A nanobody against a Mycolicibacterium CdiI domain protein

A helical surface that mixes charged side chains with glycines and alanines poses an awkward chemical problem. Polar groups need partners once they lose their water, while the small residues offer little to grip. That was the site presented by this target, a CdiI immunity protein domain-containing protein from Mycolicibacterium. All structures and changes in binding described here were predicted, not measured.

The target sequence: MSEDSVSYAIQQFFGGNFHQDWDLEAENWQSVIDNYAVGKGPSRLHALAQDIDDLRQMHGEDELKVLMPRRAHAAYNPRPITYKEWLGLVADRLRGHAAAIEGGAAH

The starting nanobody: QVQLVESGGGSAQPGGSLRLSCAVSGSLFSNNIMGWFRQAPGKQRELVARISSNGKYTNYADSVKGRFTISRDNGWNTVYLQSNSLKPEDSAVYYCNVVQFSLDSSEPSVYWGQGTQVTVSS

Folding the sequences together gives this model.
Amino acid sequence: MSEDSVSYAIQQFFGGNFHQDWDLEAENWQSVIDNYAVGKGPSRLHALAQDIDDLRQMHGEDELKVLMPRRAHAAYNPRPITYKEWLGLVADRLRGHAAAIEGGAAH
Amino acid sequence: QVQLVESGGGSAQPGGSLRLSCAVSGSLFSNNIMGWFRQAPGKQRELVARISSNGKYTNYADSVKGRFTISRDNGWNTVYLQSNSLKPEDSAVYYCNVVQFSLDSSEPSVYWGQGTQVTVSS
């Protein structure tokens, strides 16, 4: 299938937040997610988390090693954990932010 | 344990200003998001503003954009809401909160203050 199977939302998120100079503005990948979440509502955070889950569920680790830097434009390398594991952690953290916002505000 | 105390509430005339403060005691993780919510009589609590730990990233409810400014000081344990051009619909109890995550967890810890009343005469 096409090497362009990565969604636009995935490309924008990873290319924008995990570009090659990402560590000039954040100490770790968790800080990148936490800073991103400040400006987003819960529906946007849930949608992104779902897109990430879809990505990591549809690909094996060997595919993700190529897709993430090449198609998602992620310069961050999650070693020693796998991309599959890291993407799961990213999605979970996005949902944690969404839940905190939802718990504090009206539906 | 983390405790939050709001202050700076009170009465204002339409067009006036108030500066709300929230002092946080206890240990915070370095990554935390501080914010202000408000609840008017008969309404659900709503988000007003949020600010990242380094102060660089902010978000505002549409109803307050351009009028309210969230900030935090060098201590990183105090958050402010400068509330200008106040309107009667801004009357509410204002609550500060802190949301934080450990590096190893997706489950946030969420802490709330007890609230401070803001009343803008109609």

Residues are numbered sequentially along each chain, not by an antibody scheme. At the start, the binder's CDR1 and CDR2 met the target's helix around S31 to V38, CDR3 ran along target R93 to A100, and framework residues F37, R45 and W112 gathered at target G104. Each mutant was compared with the best design so far, the baseline.

The first mutant combined G55S in CDR2 with L103S in CDR3, and the baseline was by far the better predicted binder. Binder L103 had packed against target Q30 and hydrogen-bonded to it through the backbone, while G55 had no steady contact. The mutant could not be placed with confidence, so lost packing and a less flexible CDR2 are both only possibilities.

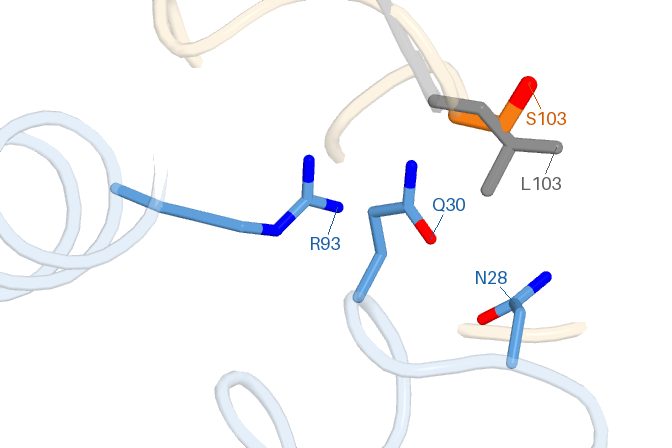
L103S near target N28, Q30 and R93, with the old side chain gray, the new one orange and target residues blue. Only one of the repeated predictions is pictured each time, with dashes for its possible hydrogen bonds; the text follows the consensus of the predictions, so the two can differ.

For S52E in CDR2 with V99A and S102L in CDR3, the model gave severely impaired binding. Binder S52 had grazed target N35 and V38, V99 had packed on A100, and the S102 backbone had bonded to R93. No reliable pose emerged. Glutamate may have been unwelcome in cramped surroundings, or alanine too short to reach A100.

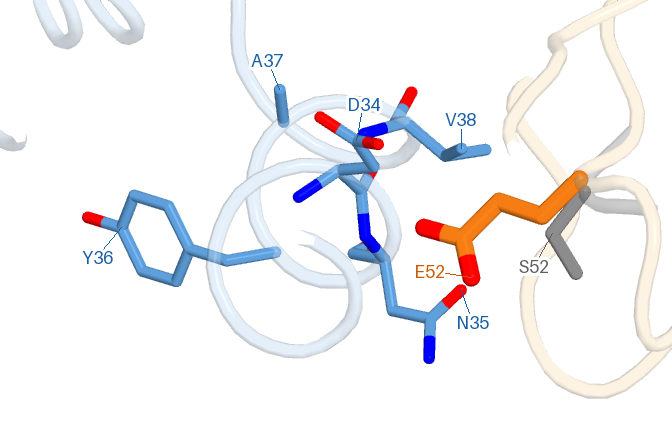
S52E, laid onto the earlier design's pose, beside target D34, N35 and V38.

CDR3 was then changed by F101I, L103N and P108L, and a large predicted enhancement followed. Binder I101 kept the phenylalanine's packing on target R93, G96 and H97 and added a backbone hydrogen bond to R93. N103 kept the contacts with Q30 and also bonded to R93, as an amide can and a leucine side chain cannot. L108 held A100 but left G96, and binder S105 and S106 let go of target R93 and D92. Better pairing of the arginine is a plausible explanation, though no single swap can take the credit. All three entered the baseline.

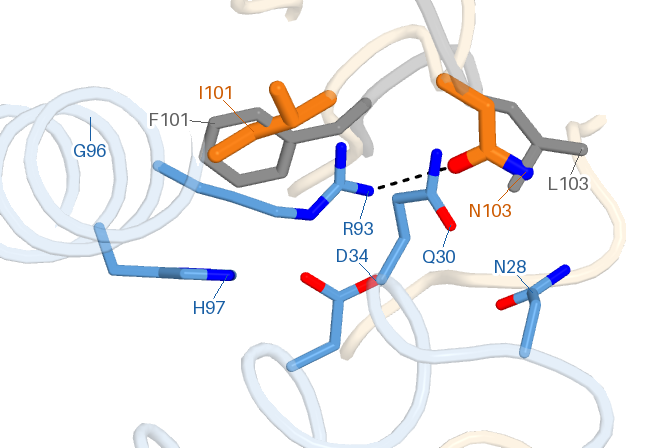
F101I and L103N with target Q30, R93, G96 and H97.

Against this new baseline, the mutant with N31S in CDR1 and L108G and V110Q in CDR3 was much the weaker predicted binder. Binder N31 had packed on and bonded to the target's S31, L108 had covered A100, and V110 had brushed it. The pose was uncertain, but I suspect the loss of nonpolar cover over that alanine.

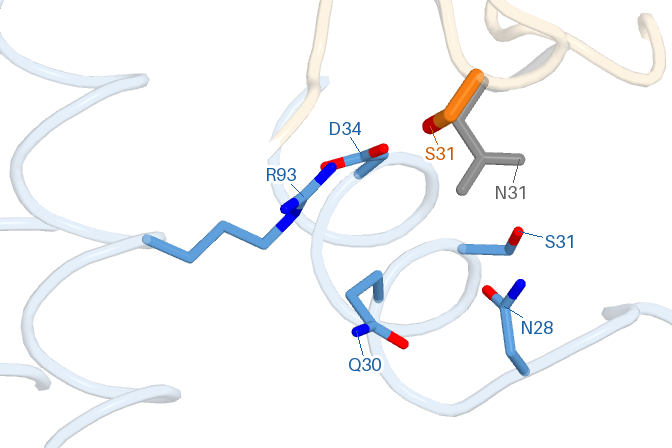
N31S, laid onto the earlier design's pose, near target Q30, S31 and D34.

L108V alone came out with impaired predicted binding. The valine packed on target G96 instead of A100, and new contacts from binder I33 to target H97 and binder S105 to target L89 did not compensate. Leucine's extra reach toward A100 seemed to matter.

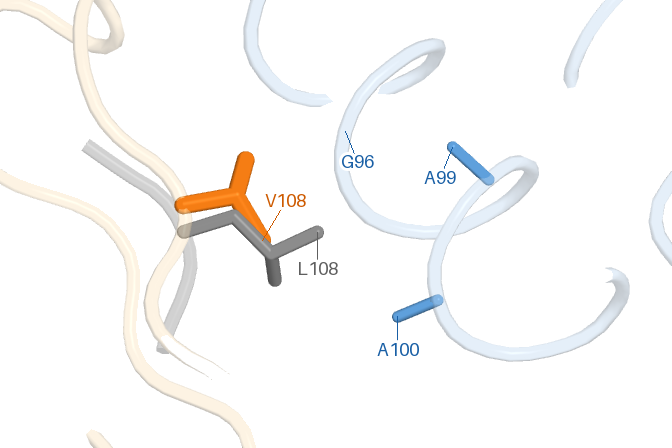
L108V beside target G96, A99 and A100.

Swapping S106G in CDR3 led to enhanced binding in the model. The serine had only skimmed target L89, and the glycine made no steady contact, but binder N31 now packed on and bonded to target D34. Glycine may have let the loop relax and the binder settle differently. This swap was carried forward.

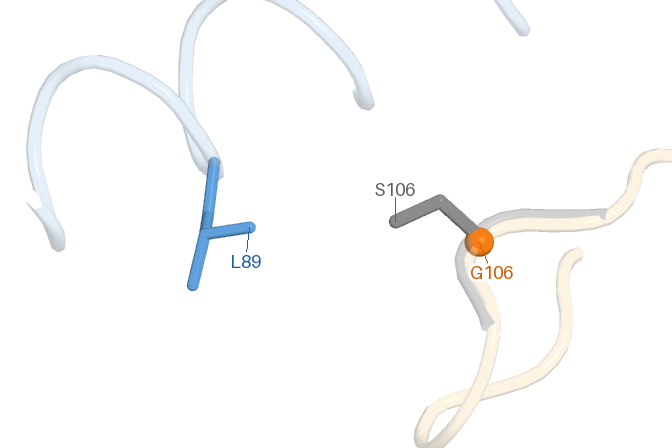
S106G near target L89.

Between the baseline and a mutant with T58L in CDR2 and L108H, the prediction strongly favored the baseline. Binder position 58 only brushed target V38 with either residue. H108 still packed on A100, while the backbone bond from binder N103 to target Q30 disappeared. A polar ring probably suits an alanine methyl less well than leucine does, although T58L may share the blame.

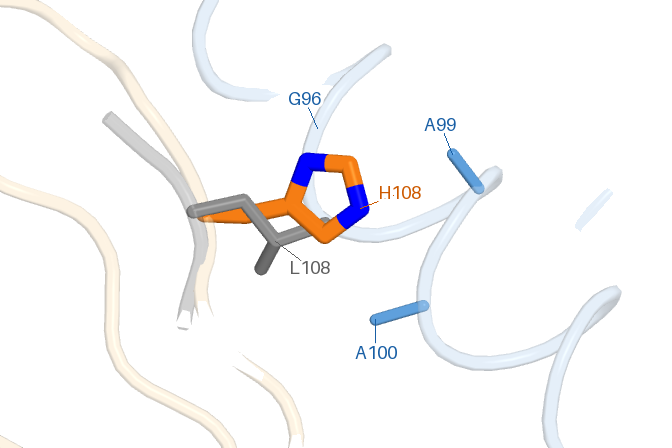
L108H beside target G96, A99 and A100.

The model reported poorer binding for N31T, I101L and S102D together. Binder T31 still met target S31 and D34, L101 still lay on R93, G96 and H97, and the backbones at 101 and 102 still bonded to R93. The contacts do not explain the loss.

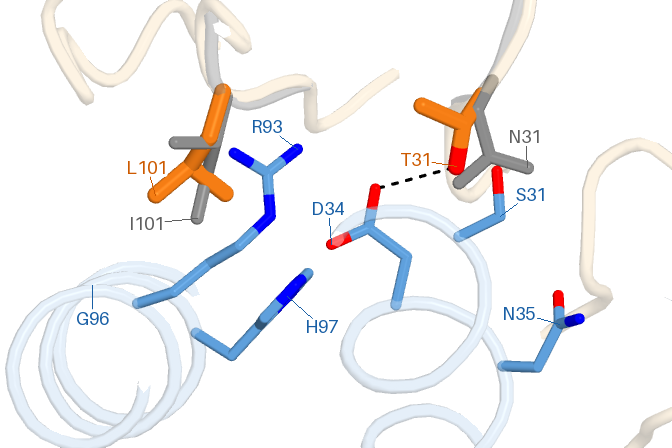
N31T and I101L with target S31, D34, R93, G96 and H97.

CDR2 was changed by R50Y and Y57T, with no net effect on predicted binding. Binder Y50 kept the packing on the target's I101 but gave up the arginine's contact with V38 and its bond to the A37 backbone. T57 held V38 and lost N35. Either these contacts were worth little or the swaps offset each other, and the baseline stayed.

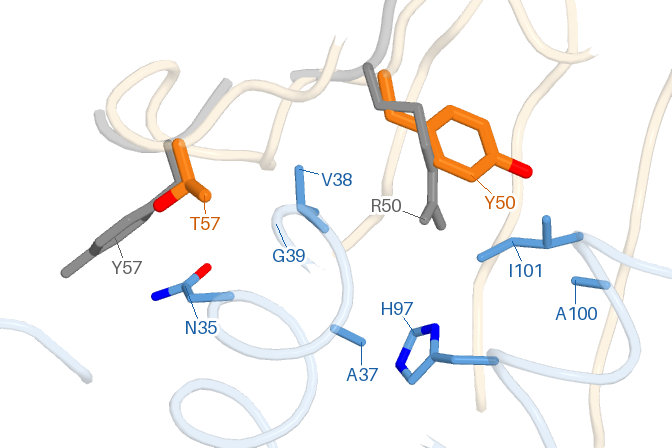
R50Y and Y57T with target N35, A37, V38 and I101.

When N31S was paired with R50Y, the mutant was the better predicted binder. Binder S31 no longer packed on target D34 but kept the hydrogen bond, a natural job for a hydroxyl, and still touched the target's S31. Y50 again rested on target I101, where a ring may suit better than a charge. Both swaps were kept. Each had appeared in a mutant that brought no gain, so their companions evidently mattered, and their separate contributions remain unknown.

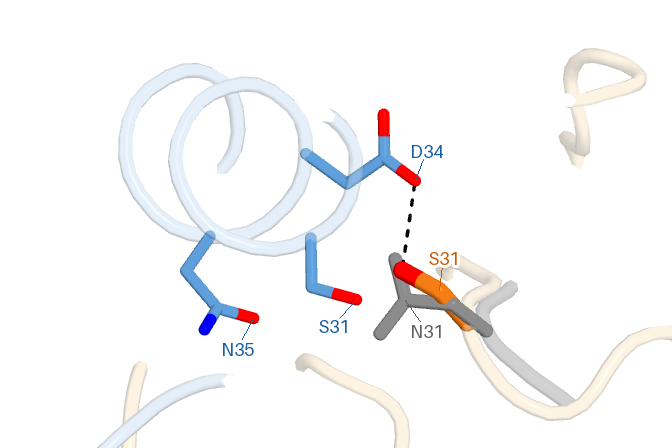
N31S beside target S31, D34 and N35.

For N59V in CDR2 with I101E, modelled binding fell sharply. Binder N59 had packed on target V38 and G39 and bonded to the V38 backbone, and binder I101 had lain across R93, G96 and H97. There was no trustworthy pose, but valine lacks the amide, and glutamate would put a charge where hydrocarbon had packed.

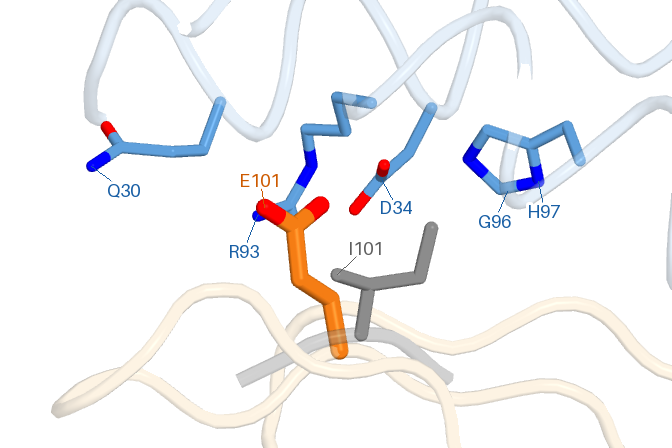
I101E, laid onto the earlier design's pose, near target D34, R93, G96 and H97.

The swap S52G left predicted binding essentially unchanged and was not kept. The serine had grazed target N35 and V38, and the glycine grazed only V38, suggesting that the hydroxyl contributed little.

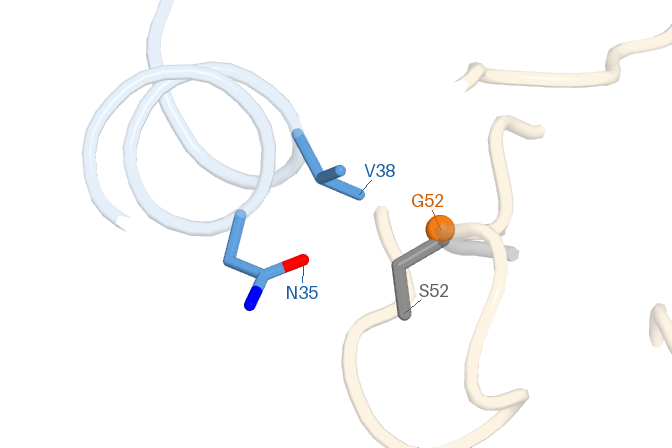
S52G beside target N35 and V38.

Compared with the N59Q and I101T mutant, the baseline was expected to bind far better. The mutant had no convincing pose. Glutamine may have been too long to reproduce binder N59's bond to the target V38 backbone, and threonine keeps isoleucine's branching but offers less nonpolar surface to G96 and H97.

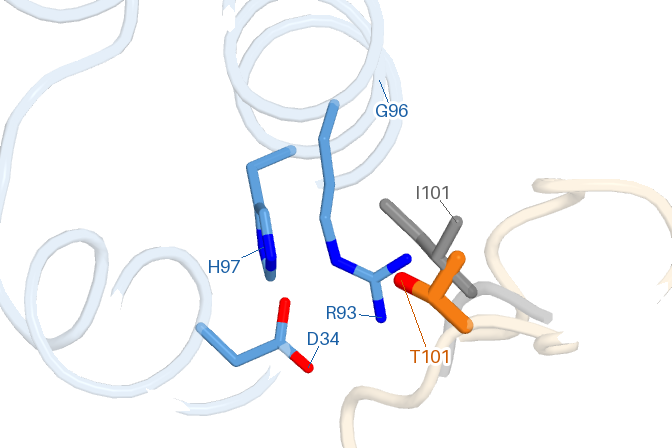
I101T near target R93, G96 and H97.

The prediction for S53R and Y57N in CDR2, with the reversion L108P, was greatly impaired binding. Binder position 53 stayed out of steady contact, N57 still packed on target N35 and V38, and P108 touched G96 and A100, with V110 joining it on A100. However, binder Y50 left target I101, and N59 lost its bond to the V38 backbone. The binder may have shifted enough to loosen CDR2.

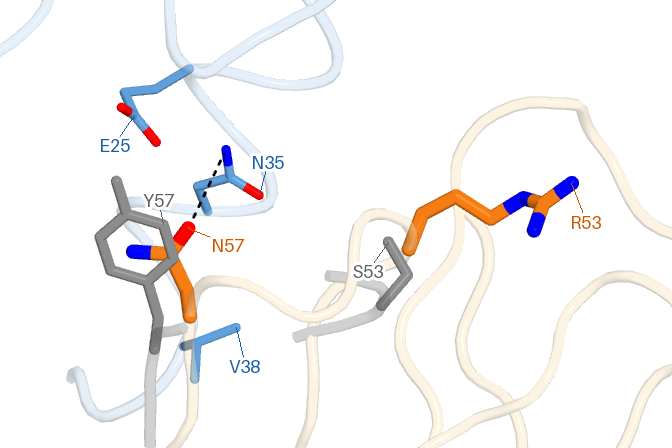
Y57N and S53R with target E25, N35 and V38.

Introducing S31H with I101T brought a steep drop in predicted binding. Binder S31 had bonded to target D34, and binder I101 had packed along R93 to H97. No pose could be trusted. Histidine may have crowded CDR1, but I101T had now featured in two such collapses, which makes it the likelier suspect.

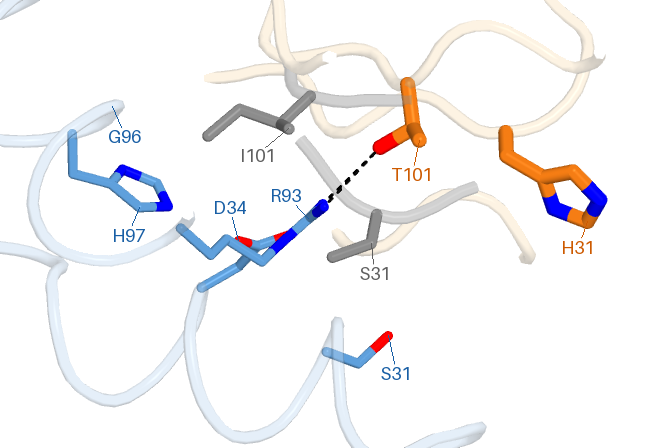
I101T and S31H with target S31, D34, R93, G96 and H97.

Set beside the baseline, the mutant with S30T in CDR1, S102Y and N103M was a far poorer predicted binder. Binder S30 had only grazed target E27, whereas the S102 backbone and N103 had both bonded to R93. The model found no dependable arrangement. Methionine cannot stand in for the amide, and tyrosine may have been too bulky at 102.

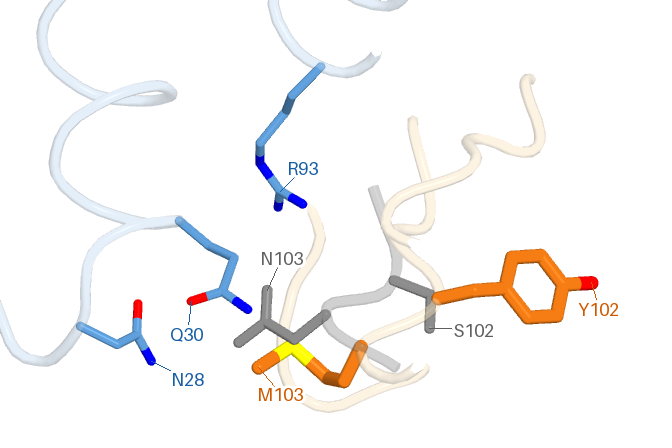
N103M and S102Y near target N28, Q30 and R93.

For Y57H, the model returned about the same binding, and the baseline stood. Histidine packed on target N35 and V38 as tyrosine had. The neighboring salt bridge from binder K56 to target E25 was lost at no apparent net cost.

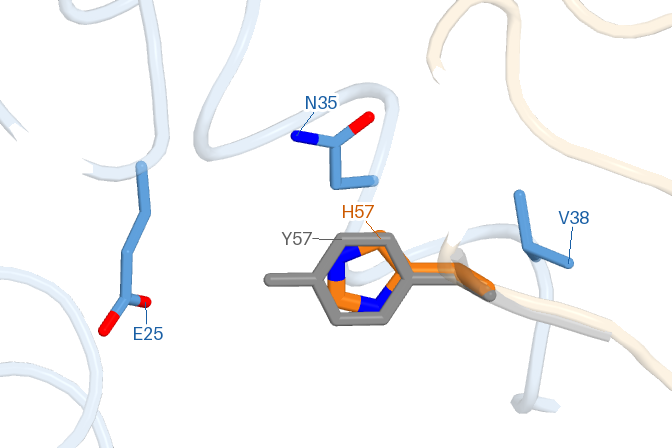
Y57H beside target E25, N35 and V38.

The best design overall carried N31S, R50Y, F101I, L103N, S106G and P108L. It had a confidently modelled interface and was predicted to bind far better than the starting nanobody.

Its sequence: QVQLVESGGGSAQPGGSLRLSCAVSGSLFSSNIMGWFRQAPGKQRELVAYISSNGKYTNYADSVKGRFTISRDNGWNTVYLQSNSLKPEDSAVYYCNVVQISNDSGELSVYWGQGTQVTVSS

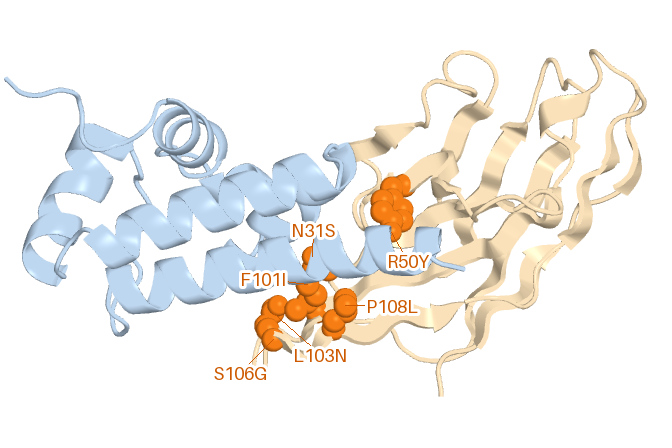
The final complex, with the target pale blue, the binder pale orange and the side chains that differ from the start as orange spheres.

For this target, the predictions favor a CDR3 that pairs with R93 and covers the small residues farther along its helix. In the binder, that means isoleucine at 101 over target G96 and H97, serine at 102 and asparagine at 103 bonding to R93, and valine at 99 and leucine at 108 on A100. Glycine is favored at 106. Only the preferences at 106 and 108 rest on single swaps, and the rest are inferred from combinations.

Elsewhere, the favored binder has serine at 31 bonding to target D34, tyrosine at 50 against target I101, and asparagine at 59 bonding to the V38 backbone. Position 57 accepted histidine and position 52 glycine, while the framework contacts at target G104 went untested. The predictions argue against polar or charged side chains at binder 101, a shorter or polar one at 108, bulky ones at 102, and giving up the asparagines at 59 and 103.